User: The target is a cytochrome c5 family protein: MIKKLSTGLLLVIACSANATDDYSKELYDIYCTACHAVAASGAPQAFTSEWDDRLDKGITTLVNNAINGIGNMPPMGTCAECSAEDLEDIIRYMAQEQ
The starting minibinder is: SVKKYIKPLIELMEFYLENPNPQRKEIIIVMTELILKKLDDDEKELKELLKEMKDFLKKSNDEKEIIIKIKEYIKKLEKILDEMN

Computed backbone of the complex, before any changes:
Amino acid sequence: MIKKLSTGLLLVIACSANATDDYSKELYDIYCTACHAVAASGAPQAFTSEWDDRLDKGITTLVNNAINGIGNMPPMGTCAECSAEDLEDIIRYMAQEQ
Amino acid sequence: SVKKYIKPLIELMEFYLENPNPQRKEIIIVMTELILKKLDDDEKELKELLKEMKDFLKKSNDEKEIIIKIKEYIKKLEKILDEMN
């Protein structure tokens, strides 16, 4: 006698297609908004075309500038917990145009 | 919790001390204002300190006075941060 195999609970996992964006948004909100969401800072403003010319220099250059600090941007943007990959994800998050 | 914002604020204040300039002062003011918006009413000591610091930085143009006061504010913030542990 062959037992019926109950095939496959199809797990519909509601994956956030934006899981990286969620973490990047959290880090952005803590460490980046003081400068990148306030025009008086002189920093390139998040979600604007100001990132277009910067992205043309290459993402690795932008990440290295964030790691080392540049001008009045402190090293790591004060995010001691950030990895280089976290910084890349934040830069891509800020570079999204609205 | 506001605790995760205090250490970045101290780092911006130390960054000012490395090369004092008006833009680095403005960065501290903006970060302080952002923290003040997130504070609960039961964080009275921190709220009063941040309001005092913000008002001082907005009014003062004397770089030597600002350096002295920022060093004092860092010590007070470090003490508050330690008490949150």

Expert: Every structure and change in binding discussed here is computed, not measured.

User: Imagine a mutant differing from this starting baseline only by V30N/I70V. How would its affinity compare?

Expert: Predicted affinity is higher, so it becomes the baseline. Like the valine, Asn30 in binder helix 2 rests against target Ala34 and Val38, but its amide adds a hydrogen bond to the Ala34 backbone. That may explain the gain, though I70V, away from the interface in helix 4, could contribute.

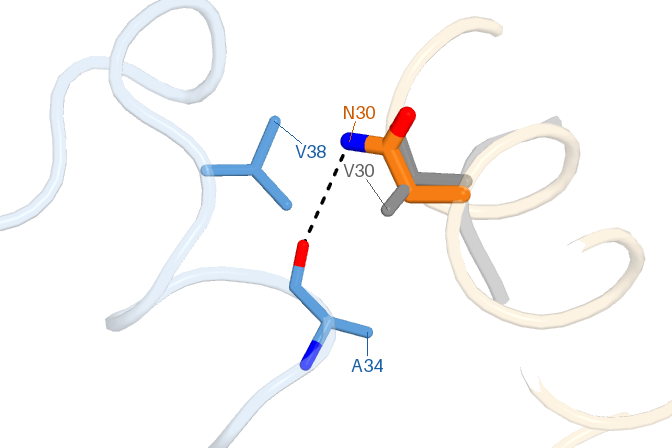
V30N beside target Ala34 and Val38, with the old side chain gray, the new one orange and target residues blue. Dashes in these pictures mark polar contacts in a single prediction; the discussion ignores those that don't recur across predictions.

User: Tell me plainly whether E11Q/L34F helps or harms binding.

Expert: It harms predicted binding greatly. In the baseline, helix 1's Glu11 lies against target Thr78, and helix 2's Leu34 grazes target Asp29 and Thr33. The mutant cannot be placed reliably, so crowding by the larger phenylalanine is only a guess.

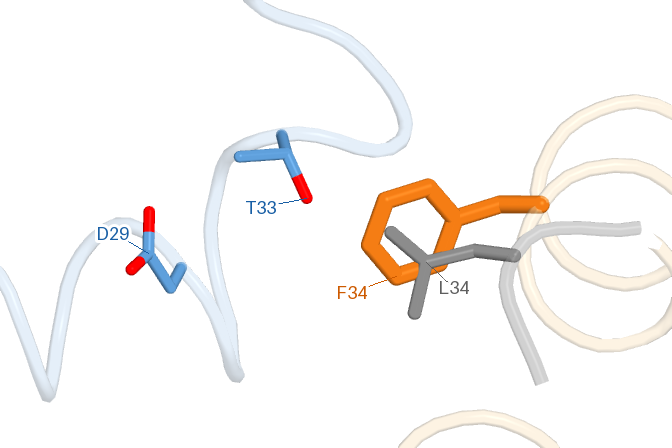
L34F near target Asp29 and Thr33.

User: Can P8A/E11R be regarded as beneficial for engaging the target?

Expert: Yes, it is predicted to be beneficial, and both mutations are kept. Binder Ala8 retains proline's contact with target Tyr31 and may suit helix 1 better. Binder Arg11 still meets target Thr78 and adds a hydrogen bond to its backbone, while binder Lys4 gains a salt bridge to target Glu81. Either mutation could be responsible.

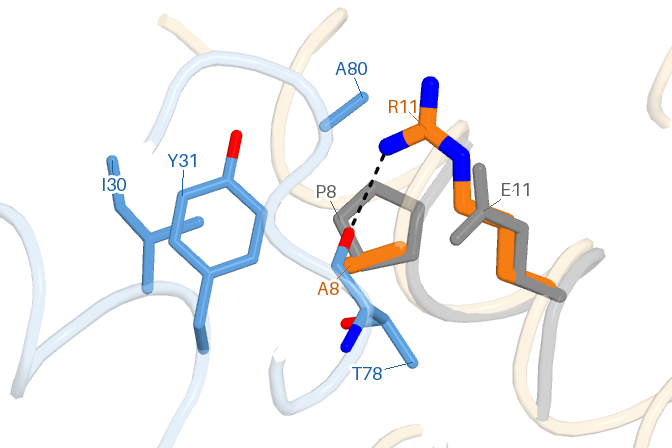
P8A/E11R near target Tyr31 and Thr78.

User: How would affinity compare with Y5I/R11S/R24T/N30I?

Expert: It is predicted to be lower. The binder loses hydrogen bonds from Arg11 to target Thr78, from helix 2's Arg24 to target Gly71 and Asn72, and from Asn30 to target Ala34. Helix 1's Ile5 also only skims target Ile30, where tyrosine fits closely. Added nonpolar contact around target Ala40 apparently cannot compensate.

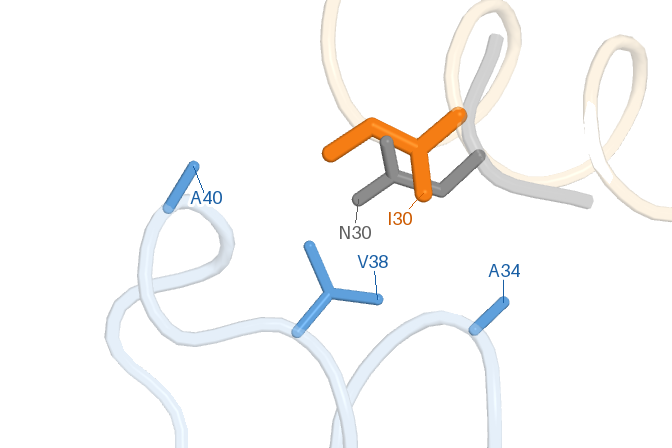
N30I near target Ala34, Val38 and Ala40.

User: Does M31Q help or harm?

Expert: It helps in the prediction and joins the baseline. Met31 in binder helix 2 sits against target Ala34, whereas glutamine only brushes target Ile30 and Ala34. These contacts do not explain the gain.

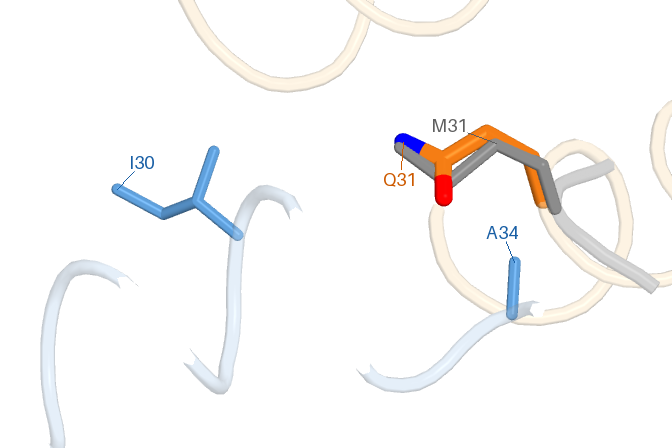
M31Q near target Ile30 and Ala34.

User: Is R11D/F15K beneficial?

Expert: No, it is predicted to be strongly detrimental, with no dependable bound arrangement. In the baseline, Arg11 bonds to the backbone of target Thr78, and helix 1's Phe15 covers target Asn72, Met73 and Pro74. Aspartate cannot donate that hydrogen bond, and charged lysine probably suits the ring's site poorly.

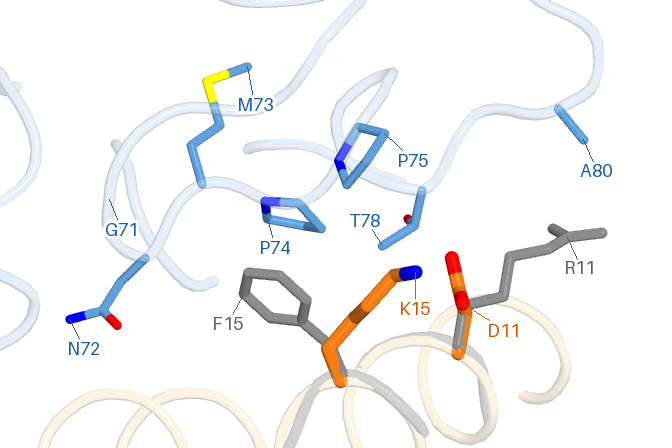
R11D/F15K near target Asn72, Met73, Pro74 and Thr78.

User: Suppose the baseline carries K4G/A8I/R11S/I27S. What happens to affinity?

Expert: Modelled affinity falls sharply. On binder helix 1, Gly4 gives up the salt bridge to target Glu81 and Ser11 the hydrogen bond to target Thr78, although Ile8 adds contact with target Ile30. On helix 2, small, polar Ser27 hardly reaches target Cys35, where isoleucine nestles. The losses probably add up.

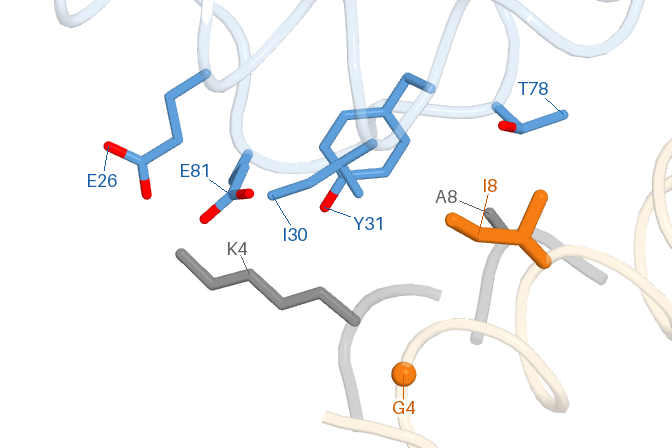
K4G/A8I near target Ile30, Tyr31 and Glu81.

User: Plainly, does N19G help or harm?

Expert: Neither, really: predicted binding is about the same, and the baseline stays. This binder loop position makes no lasting target contact as asparagine or glycine.

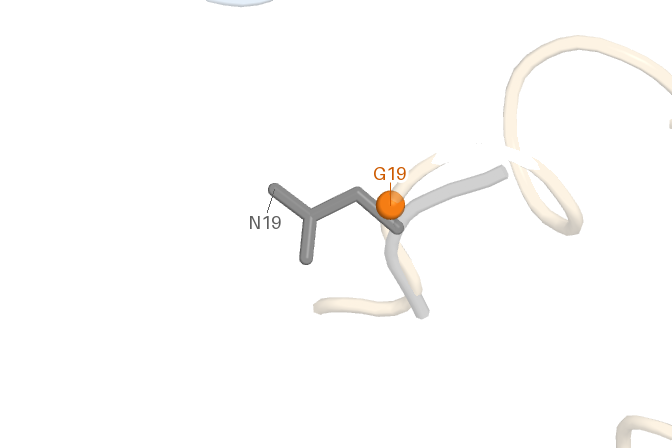
N19G, with no target residue close enough to draw.

User: Can F15Y/R24K be counted as beneficial?

Expert: No, it is predicted to be inconsequential and is not kept. Binder Tyr15 preserves the ring's contacts, reaches target Pro75 and hydrogen-bonds to the target backbone at Gly71 and Met73. Binder Lys24 touches target Asn72 but loses arginine's bonds to it and Gly71. Gains and losses may cancel.

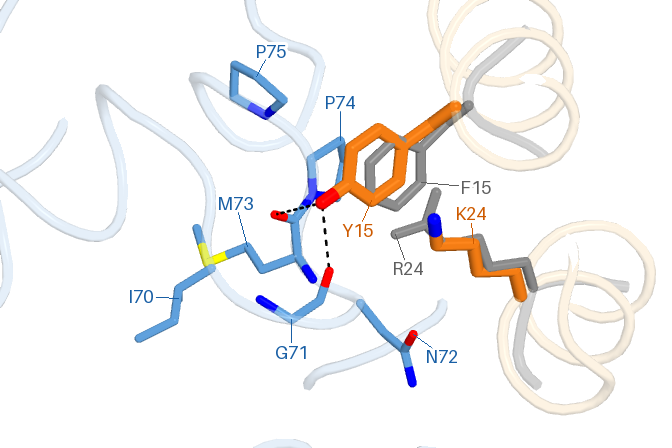
F15Y/R24K near target Gly71, Asn72, Met73 and Pro75.

User: Picture the baseline with F15L/I27M. How does affinity compare?

Expert: It is expected to be far lower. Of phenylalanine's target partners, binder Leu15 keeps only Pro74, and binder Met27 meets target Cys35 more loosely than isoleucine does. Binder Gln23 and Arg24 also lose their bonds to the target backbone, suggesting that poorer hydrophobic fit unsettles nearby polar contacts.

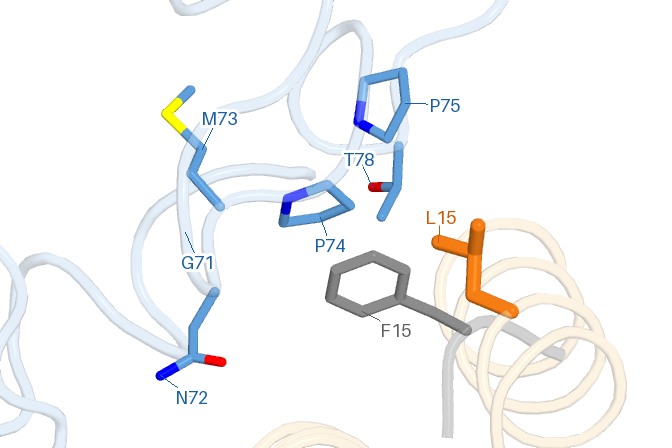
F15L near target Asn72, Met73 and Pro74.

User: Tell me whether R24H/L34S helps or harms.

Expert: It harms computed binding badly. Binder His24 still bonds to target Asn72 but, perhaps because it is shorter than arginine, misses the Gly71 backbone. Binder Ser34 loses a faint contact with target Asp29, and binder Gln23 sits less snugly against Asn72. The blame cannot be divided between the mutations.

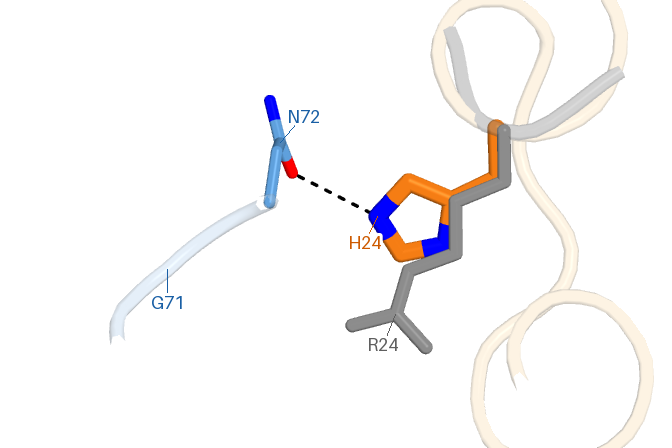
R24H near target Gly71 and Asn72.

User: Would R11E/F15I benefit engagement?

Expert: No, the prediction is much worse, and the complex is too uncertain to read contacts from. Glutamate cannot donate binder Arg11's hydrogen bond to target Thr78, and branched isoleucine may fit target Met73 and Pro74 less well than a flat ring.

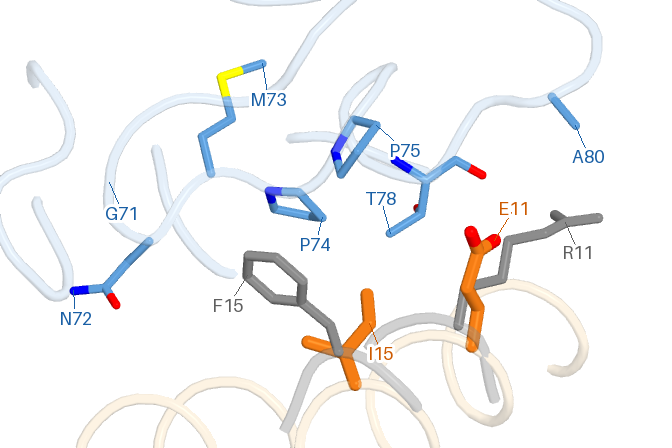
R11E/F15I near target Met73, Pro74 and Thr78.

User: How would a Y5F/F15S/N21T/N30P mutant compare in affinity?

Expert: Its predicted affinity is much lower. Binder Phe5 and loop residue Thr21 keep their predecessors' contacts, but Ser15 reduces the ring's broad contact to a graze of target Pro74. Binder Pro30 loses the hydrogen bond to target Ala34 and may distort helix 2. These last two are the likelier causes.

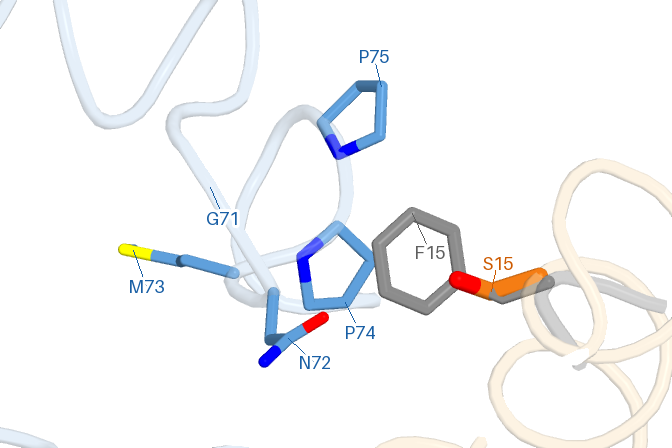
F15S near target Asn72, Met73 and Pro74.

User: Is R11N/Q23F a help or a harm?

Expert: A large harm, as modelled. Binder Asn11 keeps the bond to target Thr78, but Phe23 in helix 2 cannot make glutamine's hydrogen bonds to target Ser41 and Asn72. Binder Phe15 also loses target Met73, and binder Arg24 its bond to target Gly71, so the bulky ring may disturb this region. New polar contacts with target Glu26 and Ile30 do not rescue it.

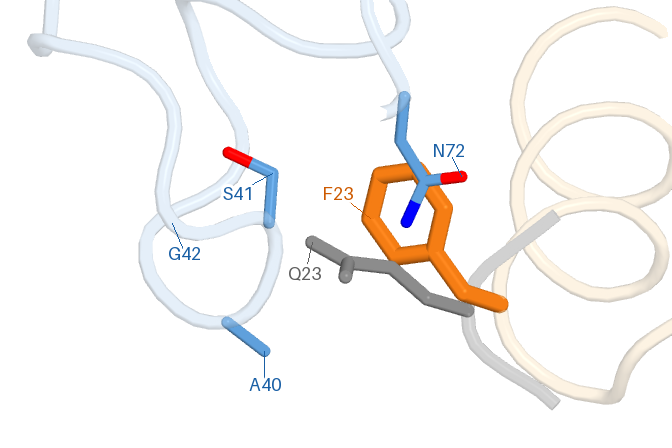
Q23F near target Ser41 and Asn72.

User: Can L34V be regarded as beneficial?

Expert: Yes, predicted binding improves, and the mutation enters the baseline. Binder Val34 keeps leucine's light touch on target Thr33 and drops that on Asp29. A smaller side chain may suit this edge, but the contacts offer no clear explanation.

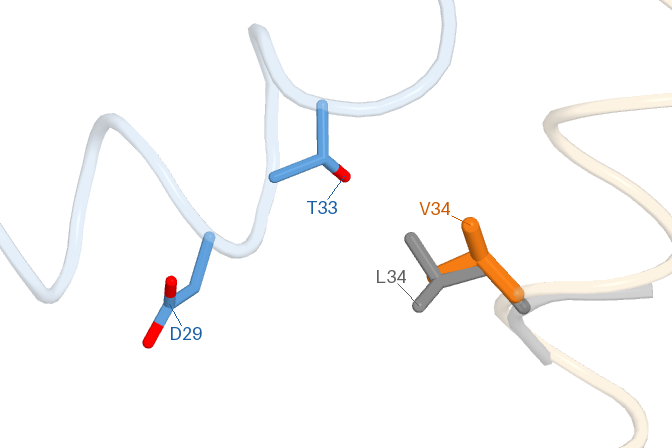
L34V near target Asp29 and Thr33.

User: Imagine adding only F15L/Q23R. Where does affinity go?

Expert: Far down in the prediction, with no trustworthy placement of the binder. The mutations remove the ring that spans target Asn72 to Pro75 and the glutamine that bonds to target Ser41 and Asn72. Losing the ring fits the earlier setbacks, though long, charged arginine may also contribute.

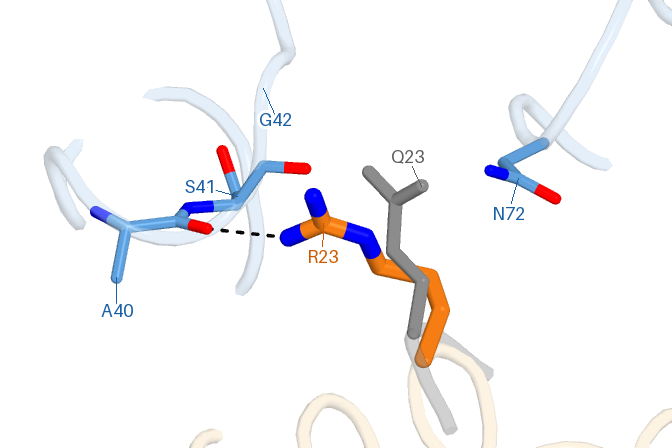
Q23R near target Ser41 and Asn72.

User: Does N19G/Q23I/K47E/D55S help or harm?

Expert: It helps predicted binding, and all four mutations are kept. Binder Ile23 lies against target Asn72 without glutamine's hydrogen bonds, so those appear dispensable. Binder Gly19, earlier neutral alone, and helix 3's Glu47 and Ser55 make no persistent target contact. The contacts leave this gain unexplained.

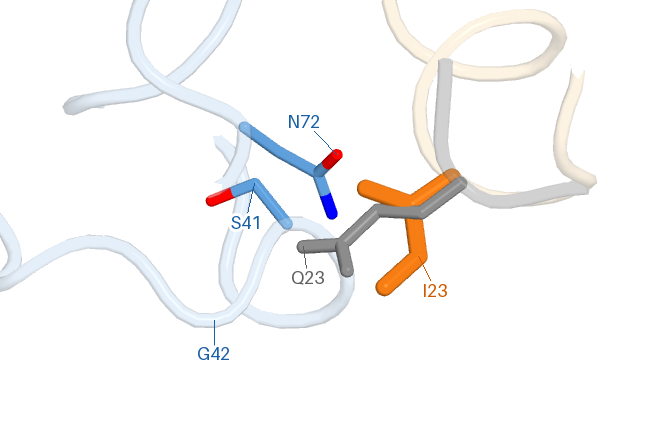
Q23I near target Ser41, Gly42 and Asn72.

User: Which design is best overall, and what does this target want from a binder?

Expert: That last mutant is best, with a confidently modelled interface and far better predicted binding than the start. It carries P8A/E11R/N19G/Q23I/V30N/M31Q/L34V/K47E/D55S/I70V.

Its sequence is: SVKKYIKALIRLMEFYLEGPNPIRKEIIINQTEVILKKLDDDEKELEELLKEMKSFLKKSNDEKEIIIKVKEYIKKLEKILDEMN

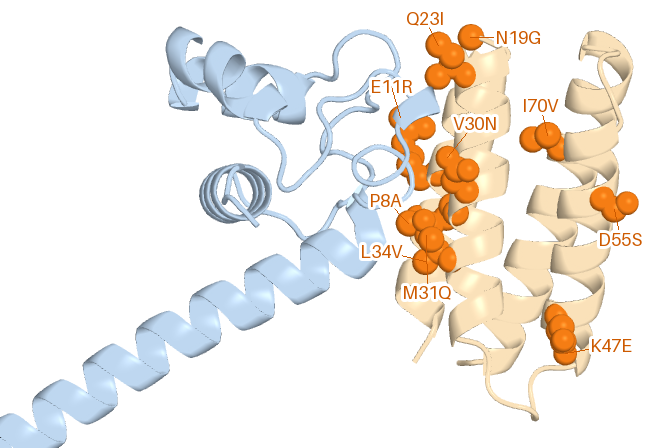
The final complex, with the target pale blue, the binder pale orange and side chains that differ from the start as orange spheres.

On binder helix 1, the predictions favor an aromatic ring at position 15 over target Asn72, Met73 and Pro74, arginine at 11 against target Thr78, alanine at 8 beside target Tyr31, and lysine at 4 paired with target Glu81.

On helix 2, they favor isoleucine at 27 against target Cys35, along with side chains that donate hydrogen bonds to the target's backbone: Arg24 to target Gly71, Asn30 to target Ala34 and, in the final complex, Gln31 to target Ile30. Valine is preferred to leucine at binder position 34, and position 23 accepts glutamine or isoleucine.

They disfavor binders with a nonaromatic residue at 15, an acidic residue or serine at 11, phenylalanine or arginine at 23, shorter side chains at 24, serine or methionine at 27, and phenylalanine or serine at 34. These warnings all come from combined mutations, so each is an inference, with the need for the ring at 15 the best supported.